# Editing a minibinder against an OmpH family protein

The target is an OmpH family outer membrane protein from Bacteroidales.

Target sequence: MKKILMIAAMALFTLTASAQAKFAYVDFNELVMLMPEADAARTQMQAAQKEAQETLQSMMEEAQTKYNEYQQKQATWTPAIKSSKEKELGEIQNRIQEFQQSIQAELQQQNQQLMDPIYKKAQEAVETLAKAGGYLFVFETSQFLYVDKAQCRDLTPDARKALNIPEGRTLEDLQKELQAQAQGQQGQQ

Starting binder: DDFFDLFFEFFEEYQEIQNDFFEAMFFSGYDSEAQERFQEVQQEYQQEFQNLLQEFFRRFFGKRQ

This is the structural model for those sequences.
């Protein structure tokens, strides 16, 4: 009877040990930033930046034209005409300031809209890998002070492959690419 | 030609400010520190651009003072 109870206890212990949770971690934000779709989104945002600059430039050139007319003709105008022209100068100045206040939020909203499906794709890739590997939790690397890397699986390499991220590409590479693109735009004009 | 010089100076500085904003925006999702940094850059961007515009208008239209 004691031997049968000890065997049953050992069987219960092995069953509970085999049901232990499996944990993984992933650098989720690295995945999102290095995805080819994110490169396309950033290219589209850079085009939007250029359009915003060209719009501001056009408004400032209009202000210059109105100011030159005012300087050359104000002495020939009736008081009512002069007042109307001065109001036009104030209106273009206000329009430029209002454009500046709105364009920042609009560009941020556009970036969020472009990035939302990219986040969703990265999330789905990680979930697929986690289910296939039987992981109960996948933690984002920025959320913990310590991880036992011998006991926790790093899903980042597998997720990079699933998301078509070029082998060996780093966030440092991305930063250098963006800085070079910004310098090239300044040098071309 | 005074306008062209002022205009060129404005857009050189404007482009630098915009590049800093976009870099911070592109990296803002990396972690909570980067997100906090982007929020700070957004506030600095607004202040820097307003200062830049006011200086441009002061130099260009400021003859009324």
């Amino acid at each position: 009877m004691k031997k049968i109870l000890m065997i049953a206890a050992m069987a219960l212990f092995t069953l509970t040990a085999s049901a232990q949770a499996k944990f993984a971690y992933v650098d989720f934000n690295e995945l999102v930033m290095l995805m080819p779709e994110a490169d396309a989104a950033r290219t589209q945002m850079q085009a939007a930046q250029k359009e915003a600059q060209e719009t501001l430039q056009s408004m400032m050139e209009e202000a210059q034209t109105k100011y030159n007319e005012y300087q050359q003709k104000q002495a020939t105008w009736t008081p009512a005409i002069k007042s109307s022209k001065e109001k036009e100068l104030g209106e273009i100045q206000n329009r430029i300031q209002e454009f500046q206040q709105s364009i920042q939020a609009e560009l941020q909203q556009q970036n969020q809209q472009l990035m939302d499906p990219i986040y969703k794709k990265a999330q789905e890739a990680v979930e697929t890998l986690a289910k296939a590997g039987g992981y109960l939790f996948v933690f984002e690397t920025s959320q913990f002070l310590y991880v036992d890397k011998a006991q926790c699986r790093d899903l980042t390499p597998d997720a990079r492959k699933a998301l078509n991220i070029p082998e060996g590409r780093t966030l440092e590479d991305l930063q250098k690419e963006l800085q070079a693109q910004a310098q090239g735009q300044q040098g071309q004009q | 030609d005074d306008f062209f010089d002022l205009f060129f100076e404005f857009f050189e500085e404007y482009q630098e400010i915009q590049n800093d904003f976009f870099e911070a925006m592109f990296f803002s999702g990396y972690d909570s520190e980067a997100q906090e940094r982007f929020q700070e850059v957004q506030q600095e961007y607004q202040q820097e651009f307003q200062n830049l515009l006011q200086e441009f208008f002061r130099r260009f239209f400021g003859k009324r003072q």

All structures here are modeled, so every effect on binding is a prediction rather than a measurement.

## R64A

Problem: What does shortening this binder loop residue do?

Solution: R64A is predicted to be tolerated, without benefit. Neither side chain keeps a steady contact with the target. The starting binder remains the incumbent.

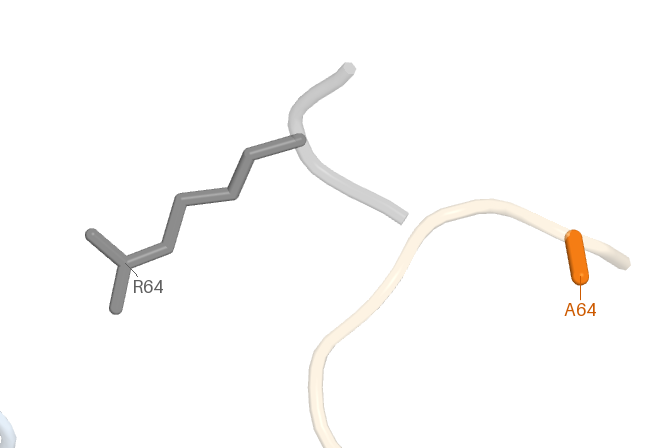
R64A, with no target residue near enough to draw; close-ups show old side chains gray, new ones orange and target residues blue. Throughout, dashed lines are the polar contacts of just the one model drawn; the discussion ignores those that don't recur across predictions.

## F7Y+Y14R+F22I

Problem: How does replacing three aromatics in binder helix 1 fare?

Solution: The candidate is predicted to be severely damaging. The original rings cover target M45, L56, M60 and L107, among others. No reliable pose emerges, so no single edit can be blamed.

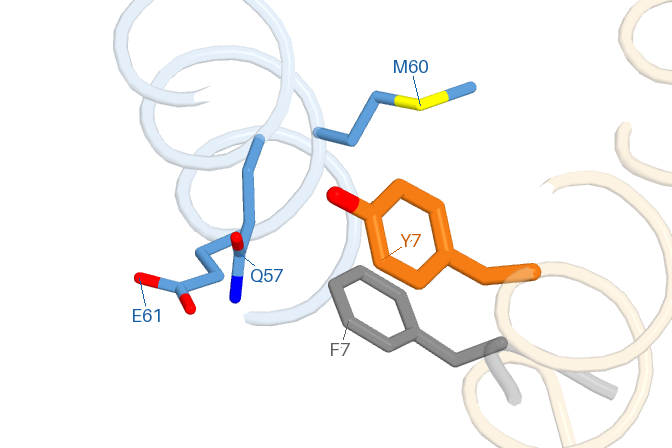
F7Y with target Q57, M60 and E61.

## F7Q+F26L+F61E

Problem: What if both binder helices give up phenylalanine?

Solution: A neutral result is predicted, and the incumbent stays. Binder Q7 and E61 only graze the target, while L26 keeps target R42 but loses M45 and L178. New contacts elsewhere may compensate.

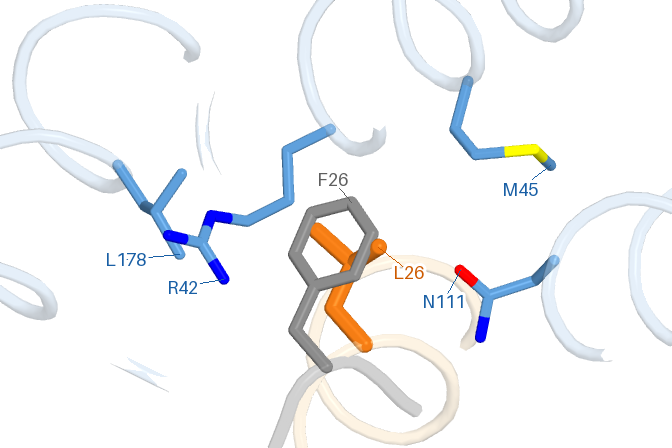
F26L with target R42, M45, N111 and L178.

## F7G+F22K+Q42L

Problem: How do glycine, lysine and leucine suit these helical positions?

Solution: Heavy damage is predicted, and the pose becomes uncertain. Glycine may weaken the helix, lysine brings charge toward target M45 and L107, and leucine cannot make binder Q42's hydrogen bond to target Q108. Any could contribute.

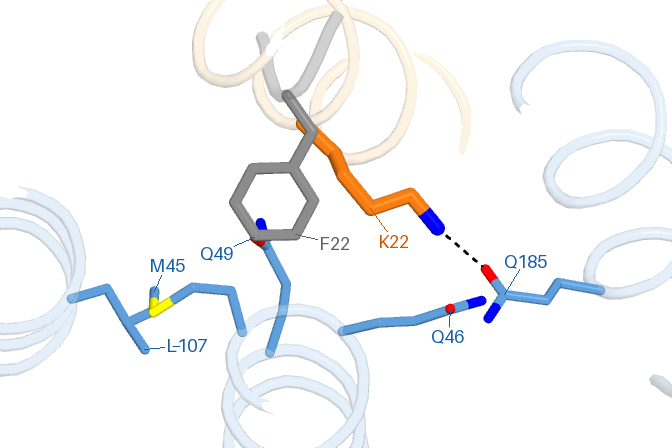
F22K with target M45, Q46, Q49, L107 and Q185.

## M25L+F38H+F57S

Problem: What follows from one nonpolar swap and two polar ones?

Solution: This set is predicted to be highly damaging, with no dependable pose. Binder M25 and F38 lie by target Q108, and F57 meets target Q93 and I96. Losing that last ring is one possible cause.

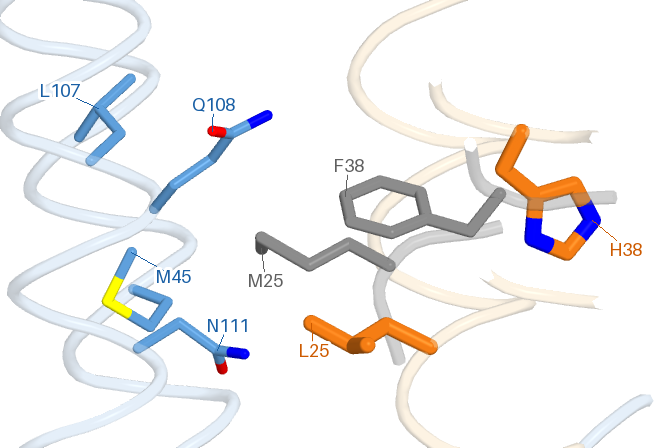
M25L and F38H with target M45, L107, Q108 and N111.

## M25Q

Problem: What happens when binder position 25 turns polar?

Solution: Alone, the edit is predicted to be very damaging. Methionine rests against target Q108 and N111, but glutamine keeps only N111. Even among these amides, a nonpolar side chain apparently fits better.

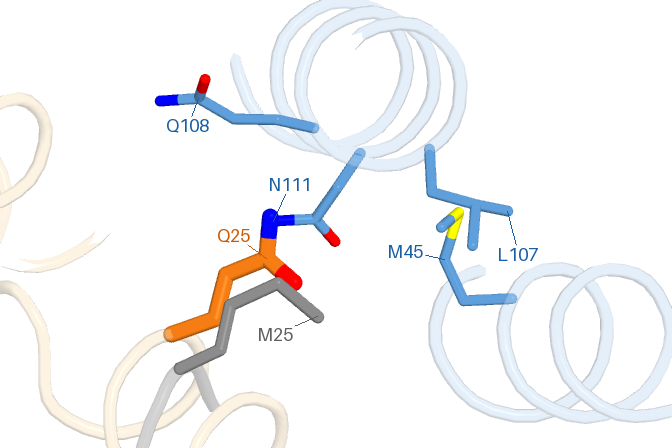
M25Q with target M45, L107, Q108 and N111.

## Q54N+F60L+F61K

Problem: How does reworking the end of binder helix 2 turn out?

Solution: The candidate is predicted to be advantageous and becomes the incumbent. Binder L60 and K61 both retain target Y67, though position 60 loses target Q64, and binder N54 brushes target Q93. Rings seem unnecessary here, but the credit cannot be divided.

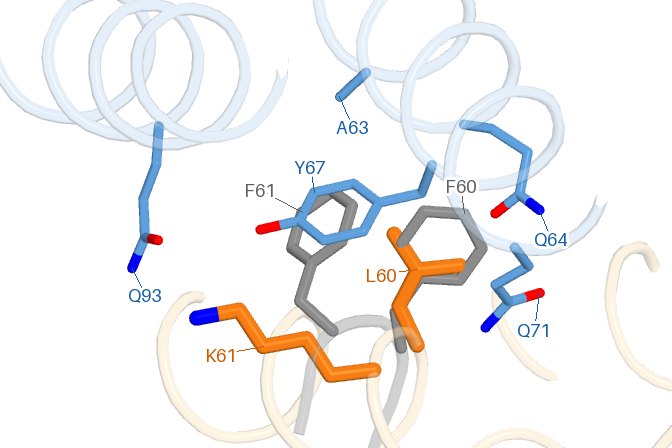
F60L and F61K with target A63, Q64, Y67, Q71 and Q93.

## Q15L+N19Q+F22M

Problem: What comes of three edits along one face of binder helix 1?

Solution: Together they are predicted to be strongly damaging. Binder L15 forfeits a hydrogen bond to target Q53, Q19 leans on target A182, and M22 keeps only target M45. The bond from binder E23 to target Q175 also disappears.

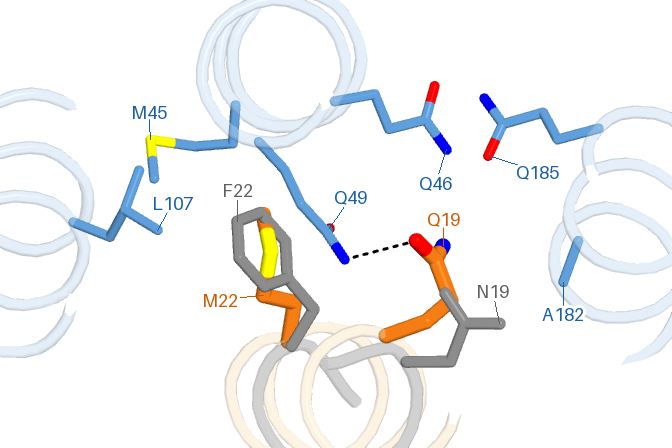
F22M and N19Q with target M45, Q46, Q49, L107, A182 and Q185.

## F22M

Problem: What does this edit do by itself?

Solution: F22M is predicted to be advantageous and joins the incumbent. Methionine keeps target M45 and Q49 while releasing L107, and binder N54 gains a hydrogen bond to target Q93. A flexible chain may fit better than a ring. The previous loss thus points to Q15L, N19Q or the combination.

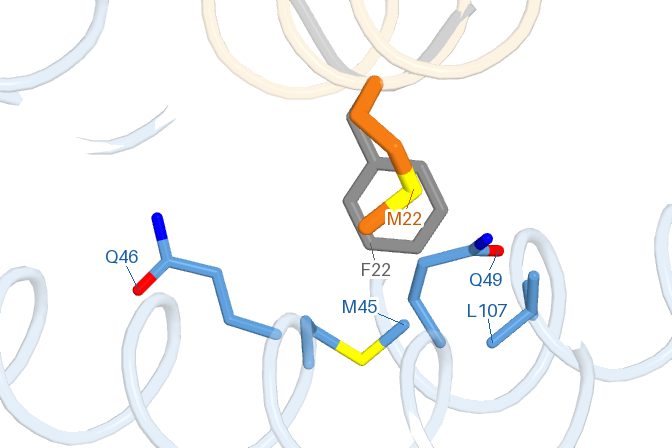
F22M with target M45, Q46, Q49 and L107.

## F57Y

Problem: How does a hydroxyl affect this ring in binder helix 2?

Solution: The prediction is that it is damaging. Phenylalanine touches target A63, Q93 and I96, whereas tyrosine keeps only Q93. The hydroxyl probably suits the nonpolar A63 and I96 poorly.

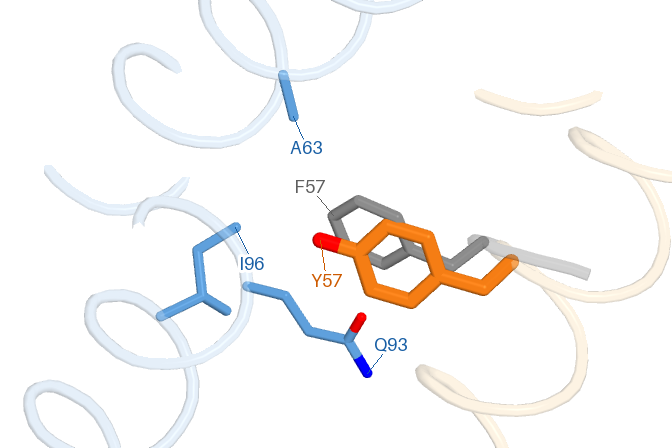
F57Y with target A63, Q93 and I96.

## Q18F+M25L+Q42S

Problem: What results from adding a ring and shortening two side chains?

Solution: Predicted to be advantageous, this candidate becomes the incumbent. Binder F18 trades hydrogen bonds to target Q49, Q100 and Q104 for packing against Q49, A52, Q53 and L107. Binder L25 preserves methionine's contacts, and S42 forms a backbone hydrogen bond with target Q104. Added nonpolar burial plausibly helps, though no edit is isolated.

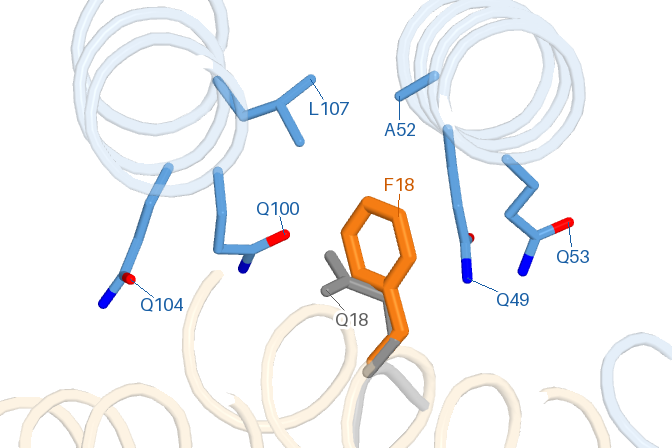
Q18F with target Q49, A52, Q53, Q100, Q104 and L107.

## F11M

Problem: What if methionine replaces this ring in binder helix 1?

Solution: The swap is predicted to be tolerated, and the incumbent stands. Both side chains lie against target Q57, a contact that seems not to require a ring.

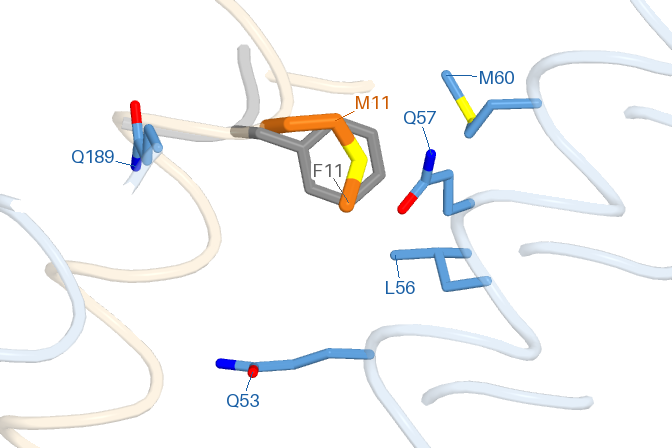
F11M with target Q53, L56, Q57, M60 and Q189.

## F10M+F56Y+K63R

Problem: How do three conservative edits add up?

Solution: Their sum is predicted to be damaging. Binder M10 loses target L56 and only skims M60, while R63 stays marginal. Binder Y56 adds hydrogen bonds to target Q64 and the M60 backbone, which perhaps cannot repay the lost packing.

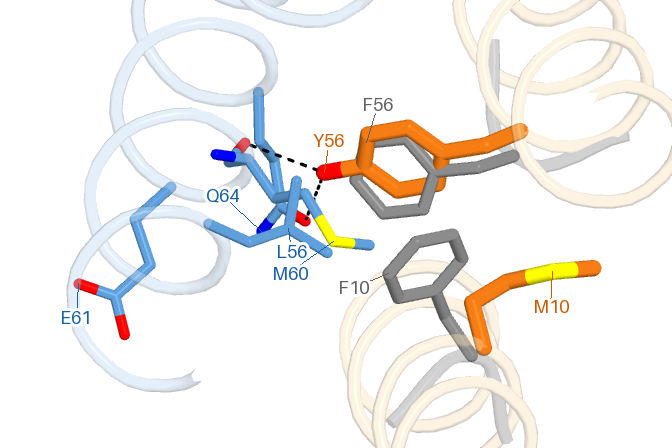
F56Y and F10M with target L56, M60, E61 and Q64.

## Y14H+F27L+Y30R

Problem: What happens when these three binder aromatics change?

Solution: Severe damage is predicted. Binder H14 loses target Q53, and L27 keeps target M33 but loses L174, Q175 and L178. Binder R30 gives up target L171, despite a new backbone hydrogen bond with target Y119. Uncovering the leucines is a likely cost.

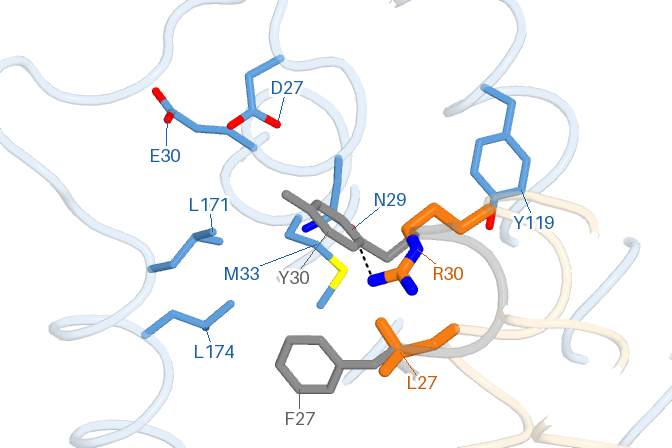
Y30R and F27L with target D27, N29, E30, M33, Y119, L171 and L174.

## F18Y

Problem: How does tyrosine compare at binder position 18?

Solution: It is predicted to be sharply damaging. The ring keeps target Q49 but loses A52, Q53 and L107. Flexible glutamine was accommodated earlier, so the trouble may be a hydroxyl held rigidly in a tight space.

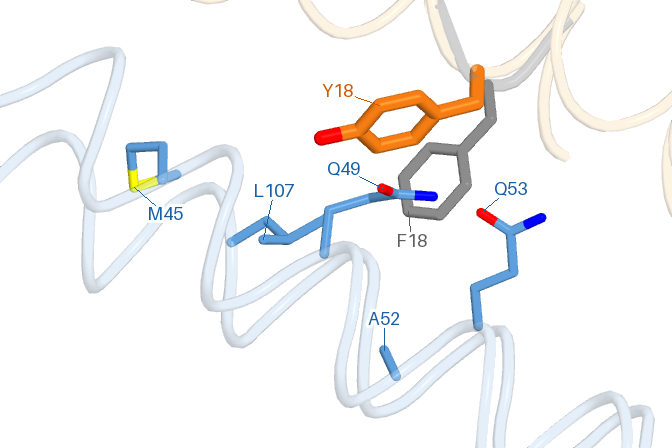
F18Y with target M45, Q49, A52, Q53 and L107.

## A34G+Q46S+Q50K

Problem: What do these edits to binder helix 2 change?

Solution: The predicted effect is neutral, so none is kept. Binder S46 gains a hydrogen bond to target Q104 as K50 loses one to target Q97, possibly an even trade. Binder position 34 makes no lasting contact either way.

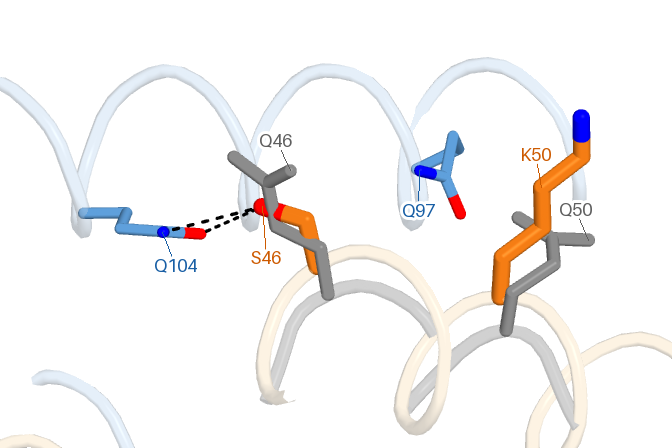
Q46S and Q50K with target Q97 and Q104.

## F26L+F56L+K61F

Problem: What follows from removing two binder rings and restoring another?

Solution: The candidate is predicted to be tolerated but does not displace the incumbent. Binder L26 retains target R42, M45 and L178, L56 loosens from target M60, and F61 moves from target Y67 to Y70 and L89. Gains and losses may cancel.

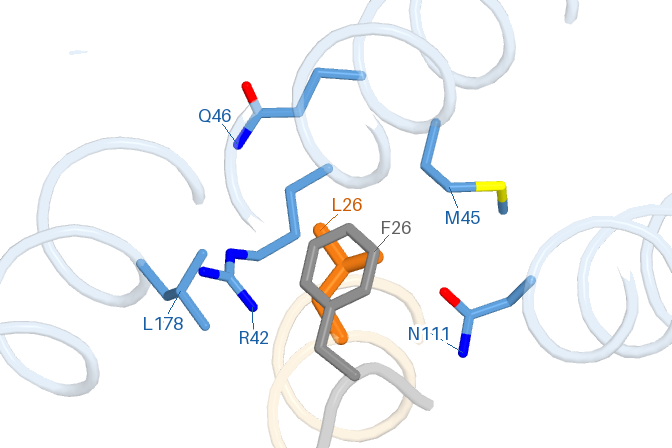
F26L with target R42, M45, Q46, N111 and L178.

## What the target wants

The best design carries Q18F+F22M+M25L+Q42S+Q54N+F60L+F61K. It is predicted to be far better than the start, with a confidently modeled interface.

Final binder: DDFFDLFFEFFEEYQEIFNDFMEALFFSGYDSEAQERFQEVSQEYQQEFQNLLNEFFRRLKGKRQ

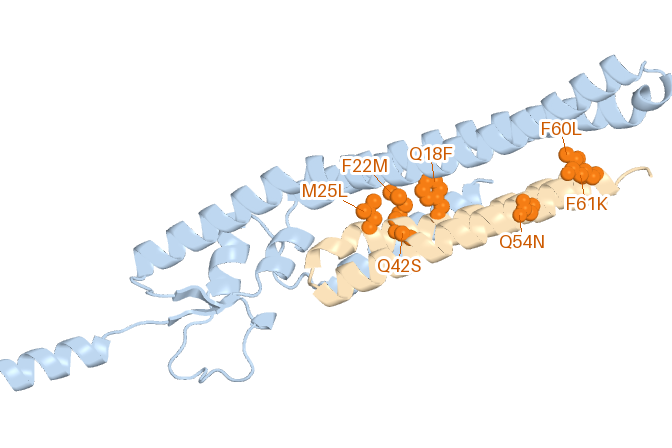
The final complex, target pale blue and binder pale orange, with side chains that differ from the start as orange spheres.

The predictions favor nonpolar side chains along both binder helices. Single edits support phenylalanine at 18, by target A52 and L107, and at 57, by target A63 and I96. They also favor methionine at 22, by target M45, and a nonpolar residue at 25, where leucine meets target L107, Q108 and N111.

Grouped edits suggest, less firmly, keeping binder F10 and Y14 over target L56, and F27 and Y30 over target L171, L174 and L178. Binder Q15, N19, E23 and N54 supply modeled hydrogen bonds to target glutamines.

Binder positions 11, 26, 60, 61 and 64 appear more forgiving. The clearest edits to avoid are tyrosine at 18 or 57 and glutamine at 25, each predicted to weaken binding on its own.